The binder covered a patch of bacterial 7,8-dihydroneopterin aldolase where strands offered hydrophobic side chains and backbone groups, bordered by helices and loops rich in polar and charged residues. All structures and binding effects described here were predicted by computation, and none was measured.

Target sequence: MIIKINEIQLFGYHGLYEEEKENGQNFIISLSIDIDYMDNNDKIENTLDYTKILNEVKDTFNQKRYNLIESLAVAISDNLMTNKKIKSLDISIKKESPPIDAKLSSVEVNLRKIR

Starting binder, a helical miniprotein of 73 residues: SKEELLERARALPPELYKMSGGAPREIRDQAQDVLFKYNAVQREAREGGFSEERAQELLRDLSEMKALVRAAQ

The binder's second helix made most of the starting contacts. Its Gln32, Leu35, Phe36 and Asn39 lay against the target's strands, while its Arg25, Arg28 and Asp29 faced a target helix bearing Asn55, Lys58 and Asp59. Binder Arg43 reached the backbone of target Glu96 and Ser105, and Tyr17, on the binder's first helix, rested on target Phe11, Gly12 and Tyr13. Each trial was built on and compared with the best design so far, called the reference. Every swap was in the binder.

## Trial 1: Pro14 to Asn, Leu35 to Arg, Phe36 to Arg

Pro14, on the first helix, grazed target Tyr13 and Glu22. On the second helix, Leu35 lay against target Phe11, and Phe36 covered target Gln9, Leu10, Asn26 and Ile28. With all three swapped, predicted affinity fell sharply, and the binder could not be placed reliably. Putting positive charges against a partly hydrophobic surface was a likely cause, though this trial could not separate the swaps.

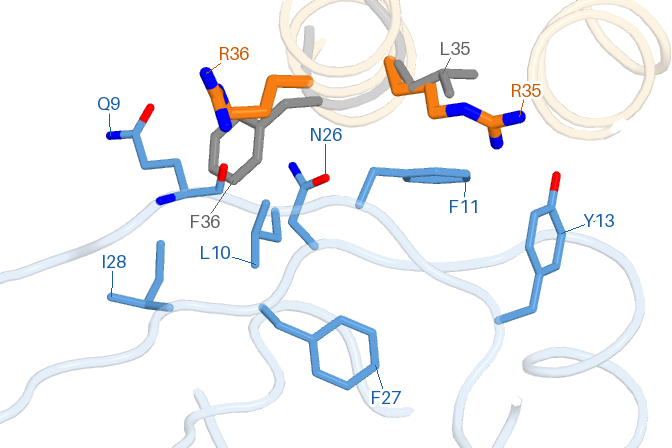
Leu35 to Arg and Phe36 to Arg laid onto the reference pose near target Leu10, Phe11 and Ile28, with old side chains gray, new ones orange and target residues blue. The close-ups each come from a single predicted structure, whose polar contacts are dashed; the discussion ignores those that don't recur across predictions.

## Trial 2: Pro13 to Ser

Pro13, on the first helix, made only glancing contact with target Tyr13. Predicted affinity was far lower with serine, and no dependable pose emerged. So slight a contact did not explain the loss; an effect on the local shape of the helix was one possibility.

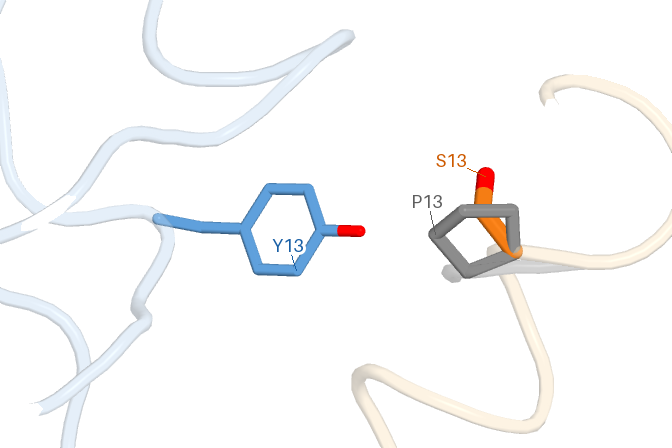
Pro13 to Ser laid onto the reference pose beside target Tyr13.

## Trial 3: Phe36 to Trp

Phe36 lay across target Gln9, Leu10, Asn26 and Ile28, with its backbone hydrogen-bonded to Asn26. Tryptophan left predicted affinity about the same, and the reference kept phenylalanine. The larger ring preserved those contacts except the one with Ile28, while binder Gln32 lost its hydrogen bond to target Asn62. The site apparently had room for another broad, mostly nonpolar aromatic group.

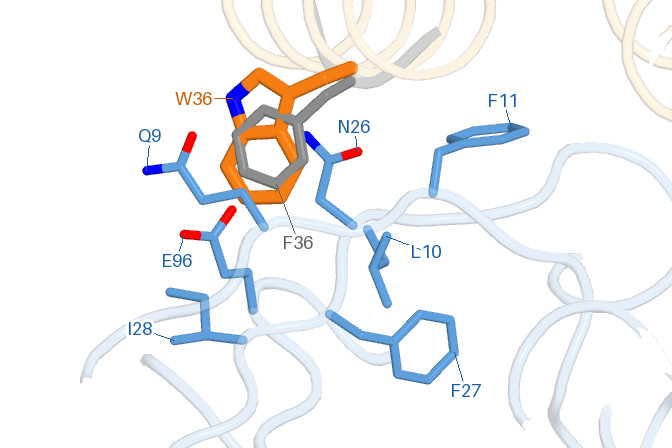
Phe36 to Trp among target Gln9, Leu10, Asn26 and Ile28.

## Trial 4: Gln32 to Leu, Leu35 to Tyr, Asn39 to Asp

Along the second helix, Gln32 touched target Leu10 and hydrogen-bonded to target Asn62 and the Phe11 backbone. Leu35 and Asn39 both met target Phe11, and Asn39 also touched target Gln25 and hydrogen-bonded to Asn26. Together, the swaps sent predicted affinity far lower and left the binding mode uncertain. Lost hydrogen-bond donors, a bulkier ring or the new charge could each have contributed.

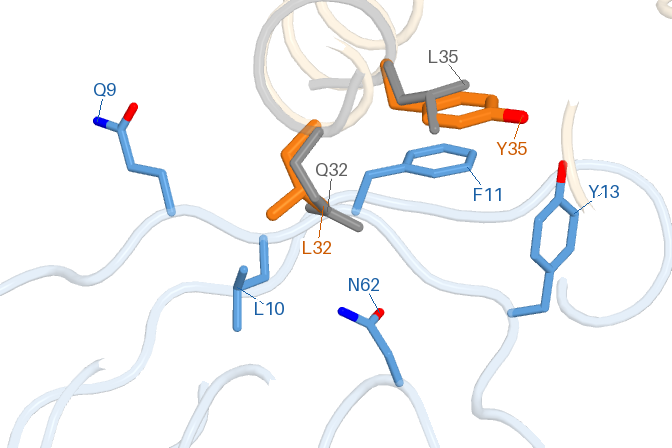
Gln32 to Leu and Leu35 to Tyr laid onto the reference pose near target Leu10, Phe11 and Asn62.

## Trial 5: Arg25 to Thr

Arg25, on the second helix, formed a salt bridge with target Asp59 and both leaned on and hydrogen-bonded to target Asn55. Predicted affinity fell steeply with threonine. The new side chain only brushed Asn55, and the salt bridge was gone. A short, neutral residue probably lacked both the reach and the charge that suited this target helix.

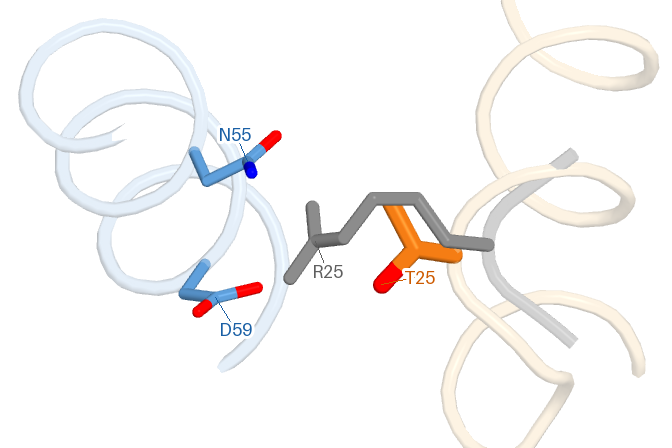
Arg25 to Thr opposite target Asn55 and Asp59.

## Trial 6: Phe36 to His

Histidine replaced the phenyl ring that covered target Gln9, Leu10, Asn26 and Ile28. The variant's predicted affinity was much lower. His36 touched target Gln9, Leu10 and Phe11 and hydrogen-bonded to Asn26 and the Gln9 backbone, while binder Tyr38 gained contact with Phe11. However, binder Asn39 lost its hold on target Gln25 and the Asn26 backbone, and binder Gln32 let go of target Asn62. The new polar bonds seemingly could not make up for a less hydrophobic ring and disturbed neighbours.

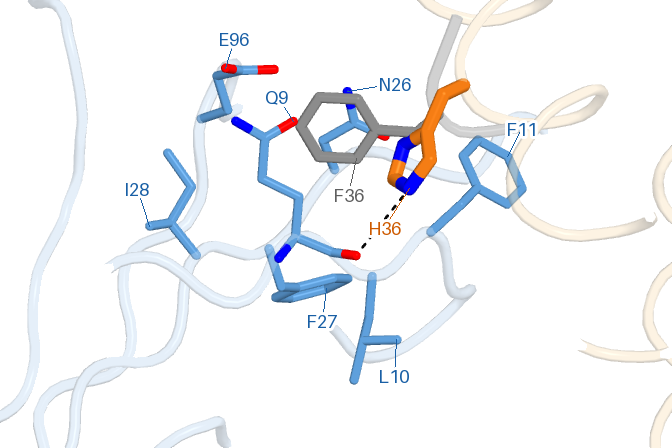
Phe36 to His among target Gln9, Leu10, Phe11 and Asn26.

## Trial 7: Phe36 to Thr

The same ring over the target's strands gave way to a small, branched side chain. Predicted affinity fell, though less than with histidine. Thr36 touched target Gln9, Leu10, Phe11 and Asn26 and kept the backbone bond to Asn26. Contact with target Ile28 vanished, as did the bond from binder Gln32 to target Asn62, but tryptophan had shed both without apparent cost. Reduced nonpolar surface was therefore the likelier cause.

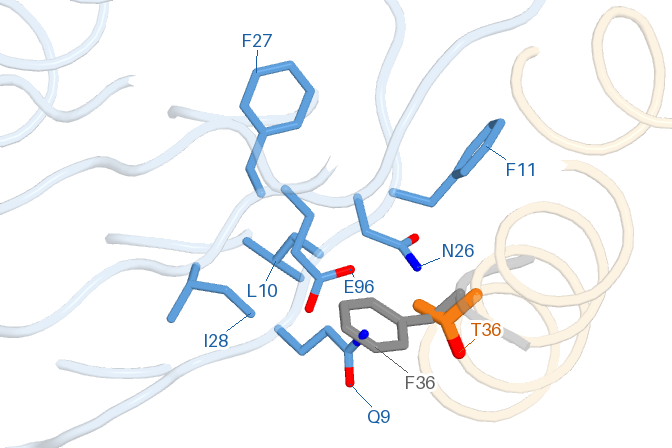
Phe36 to Thr among target Gln9, Leu10, Phe11, Asn26 and Ile28.

## Trial 8: Arg25 to Ala

This swap trimmed the arginine that engaged target Asn55 and Asp59 to a methyl group. Predicted affinity was far lower, and the model gave no trustworthy pose. Since alanine suits helices well, the result suggested that the loss with threonine had also come from removing arginine's interactions, more than from threonine's poor fit to a helix.

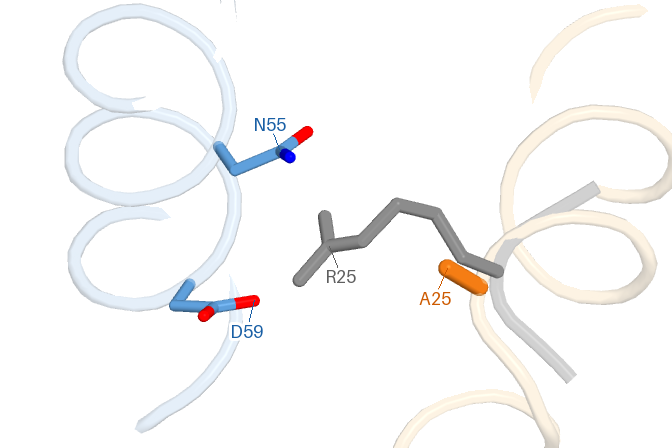
Arg25 to Ala with target Asn55 and Asp59.

## Trial 9: Leu35 to Arg

Leu35, which rested against target Phe11, was now changed alone. A large fall in predicted affinity followed, with no well-defined placement. Arginine's charged tip was probably a poor substitute for compact hydrophobic packing on the ring. This swap was enough to produce a loss like that of the first trial, although the other swaps there might also have been harmful.

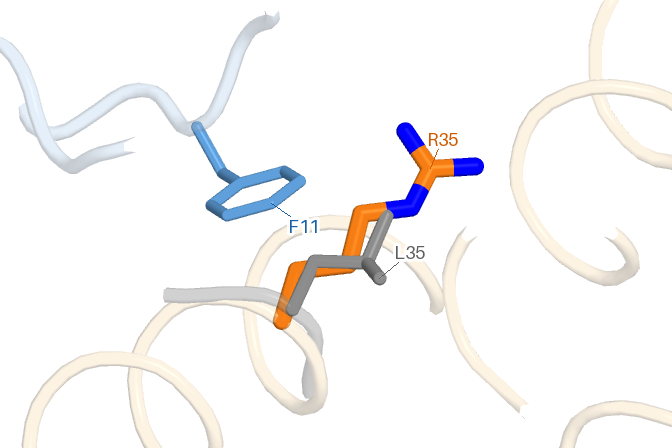
Leu35 to Arg laid onto the reference pose beside target Phe11.

## Trial 10: Gln32 to Leu

Gln32 touched target Leu10 and made hydrogen bonds to target Asn62 and the Phe11 backbone. With leucine as the only swap, predicted affinity fell heavily and the pose became unreliable. Leucine is similar in size, but its side chain cannot hydrogen-bond. Because the Asn62 bond had been dispensable in the third trial, the bond to the Phe11 backbone was probably the more important loss.

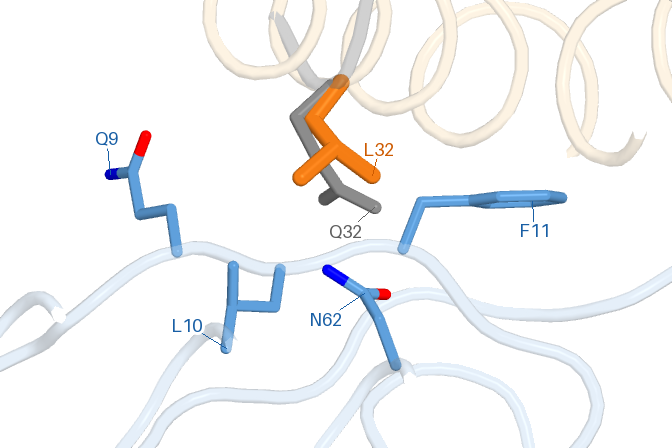
Gln32 to Leu laid onto the reference pose near target Leu10, Phe11 and Asn62.

## Trial 11: Tyr17 to Asn

Tyr17 extended from the first helix across target Phe11, Gly12 and Tyr13. Asparagine gave a far lower predicted affinity, and its contacts could not be assigned with confidence. A small polar amide presumably could not cover this stretch as the broad aromatic ring had.

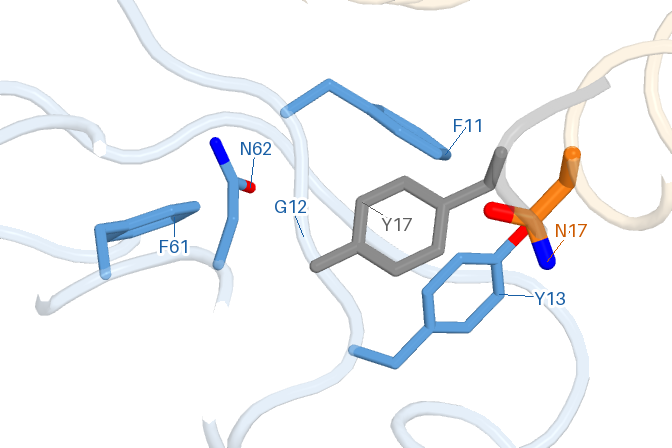
Tyr17 to Asn near target Phe11, Gly12 and Tyr13.

## Trial 12: Leu35 to Ile

The leucine against target Phe11 was exchanged for its isomer. Predicted affinity was lower. Ile35 still met Phe11, but binder Tyr17 lost contact with target Gly12, binder Gln32 with target Leu10, and binder Arg28 its salt bridge to target Asp59. Branching closer to the backbone may have shifted how the helix sat, loosening contacts well beyond the swap.

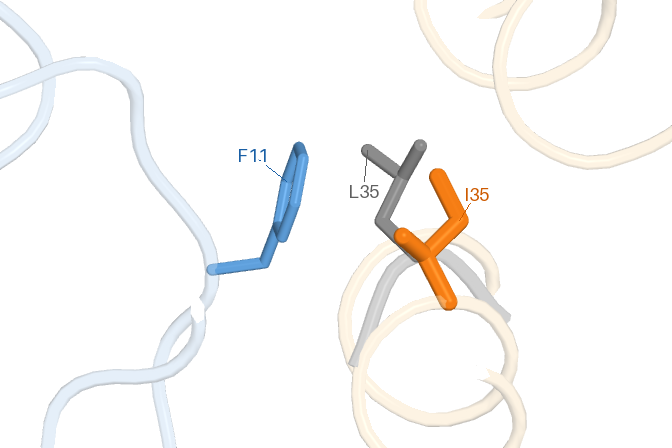
Leu35 to Ile beside target Phe11.

## Trial 13: Pro14 to Met

Pro14 only skimmed target Tyr13 and Glu22. Predicted affinity rose with methionine, and this variant became the reference. Met14 settled against Tyr13 and hydrogen-bonded to it through its own backbone, although binder Asn39 lost its bond to the backbone of target Asn26. The gain plausibly came from a flexible, nonpolar side chain fitting the aromatic ring, perhaps helped by the backbone NH that proline lacks.

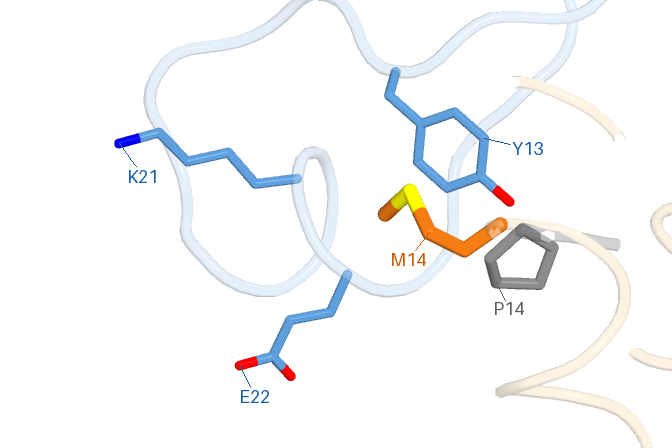
Pro14 to Met near target Tyr13, Lys21 and Glu22.

## Trial 14: Asn39 to Gly

In the reference carrying Met14, Asn39 rested on target Phe11 and Asn26. Removing its side chain gave a higher predicted affinity, and the swap was carried forward. Gly39 itself scarcely reached those residues, but binder Gln42 and Arg46 gained hydrogen bonds to the backbones of target Asn23 and Ser97, respectively. Glycine usually destabilizes a helix, yet here less bulk may have let this end of the helix approach the target.

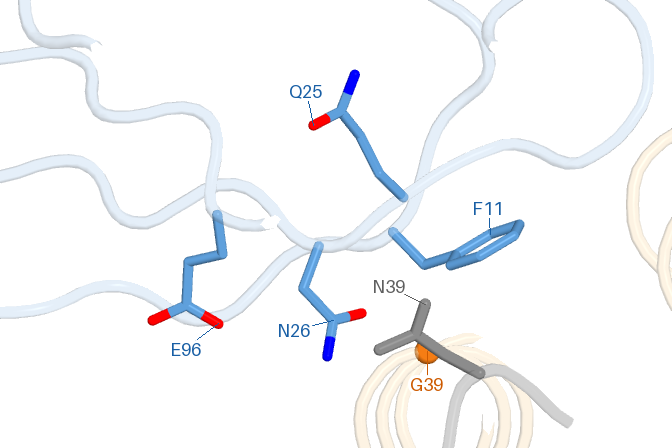
Asn39 to Gly near target Phe11, Gln25 and Asn26.

## Trial 15: Gly21 to Leu

Gly21, on the first helix, had no persistent contact with the target. Predicted affinity was essentially unchanged with leucine, so glycine stayed. Leu21 touched target Asn62, and binder Tyr17 gained a hydrogen bond to that residue while losing its packing against target Phe11 and Gly12. The gains and losses may simply have cancelled.

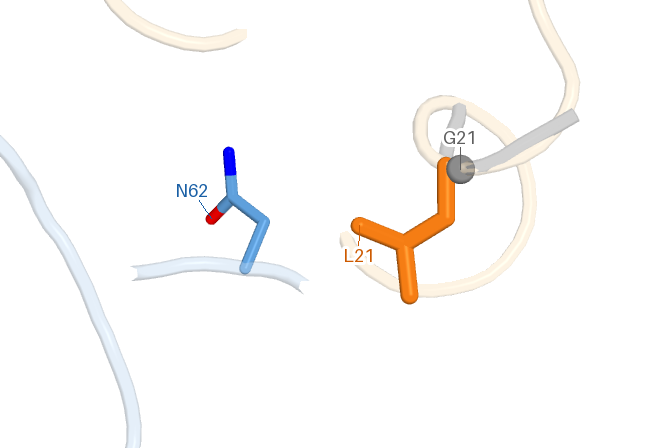
Gly21 to Leu beside target Asn62.

## Trial 16: Pro13 to Ala, Lys18 to Glu, Leu68 to Lys

Pro13 lightly touched target Tyr13, while neither Lys18 on the first helix nor Leu68 on the third had a lasting target contact. Predicted affinity rose, and all three swaps entered the reference. Glu18 formed a salt bridge with target Arg65, and binder Tyr38 gained a hydrogen bond to the backbone of target Asn23. Ala13 still only grazed Tyr13, and Lys68 made no regular contact. Reversing the charge near Arg65 was a plausible contributor, but no variant isolated it. The contacts did not explain why alanine was tolerated at position 13 here when serine had not been earlier.

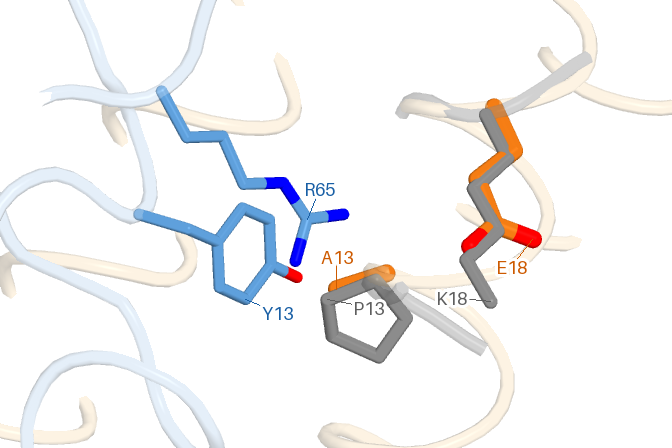
Pro13 to Ala and Lys18 to Glu with target Tyr13 and Arg65.

## The resulting design

The best design came from trial 16 and combined Pro13 to Ala, Pro14 to Met, Lys18 to Glu, Asn39 to Gly and Leu68 to Lys. Its predicted affinity was far higher than that of the starting binder, and its interface was modelled with confidence.

Final sequence: SKEELLERARALAMELYEMSGGAPREIRDQAQDVLFKYGAVQREAREGGFSEERAQELLRDLSEMKAKVRAAQ

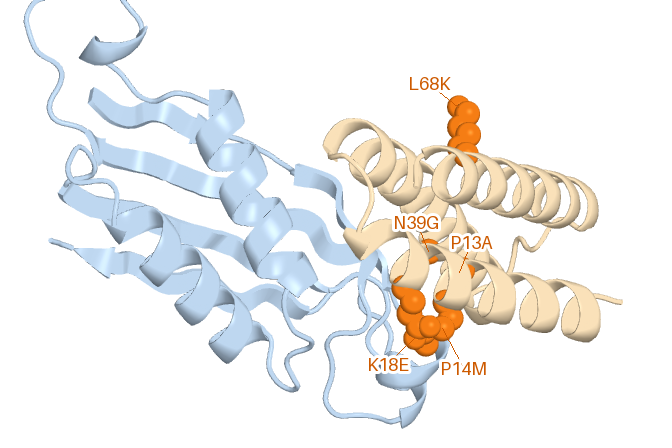
The whole final complex, with the target pale blue, the binder pale orange and side chains that differ from the start as orange spheres.

## What the target wanted

The predictions favored a hydrophobic centre over the target's strands: leucine at binder position 35 against target Phe11, and phenylalanine or tryptophan at 36 over target Gln9, Leu10 and Asn26. Beside these, they favored binder Gln32 bonding to the target's Phe11 backbone, and binder Tyr17 and Met14 against target Tyr13. At the edges they favored complementary charge, most clearly binder Arg25 opposite target Asp59 and, less certainly, binder Glu18 opposite target Arg65. Glycine was preferred to asparagine at binder position 39. The binder's Arg28, Asp29, Arg43 and Arg46 also made polar contacts in the final model, but were never varied.

The predictions argued against histidine or threonine at binder position 36, arginine or even isoleucine at 35, leucine at 32, short neutral residues at 25, asparagine at 17 and serine at 13. Overall, they favored preserving the central packing and backbone hydrogen bonding while adjusting the positions around them.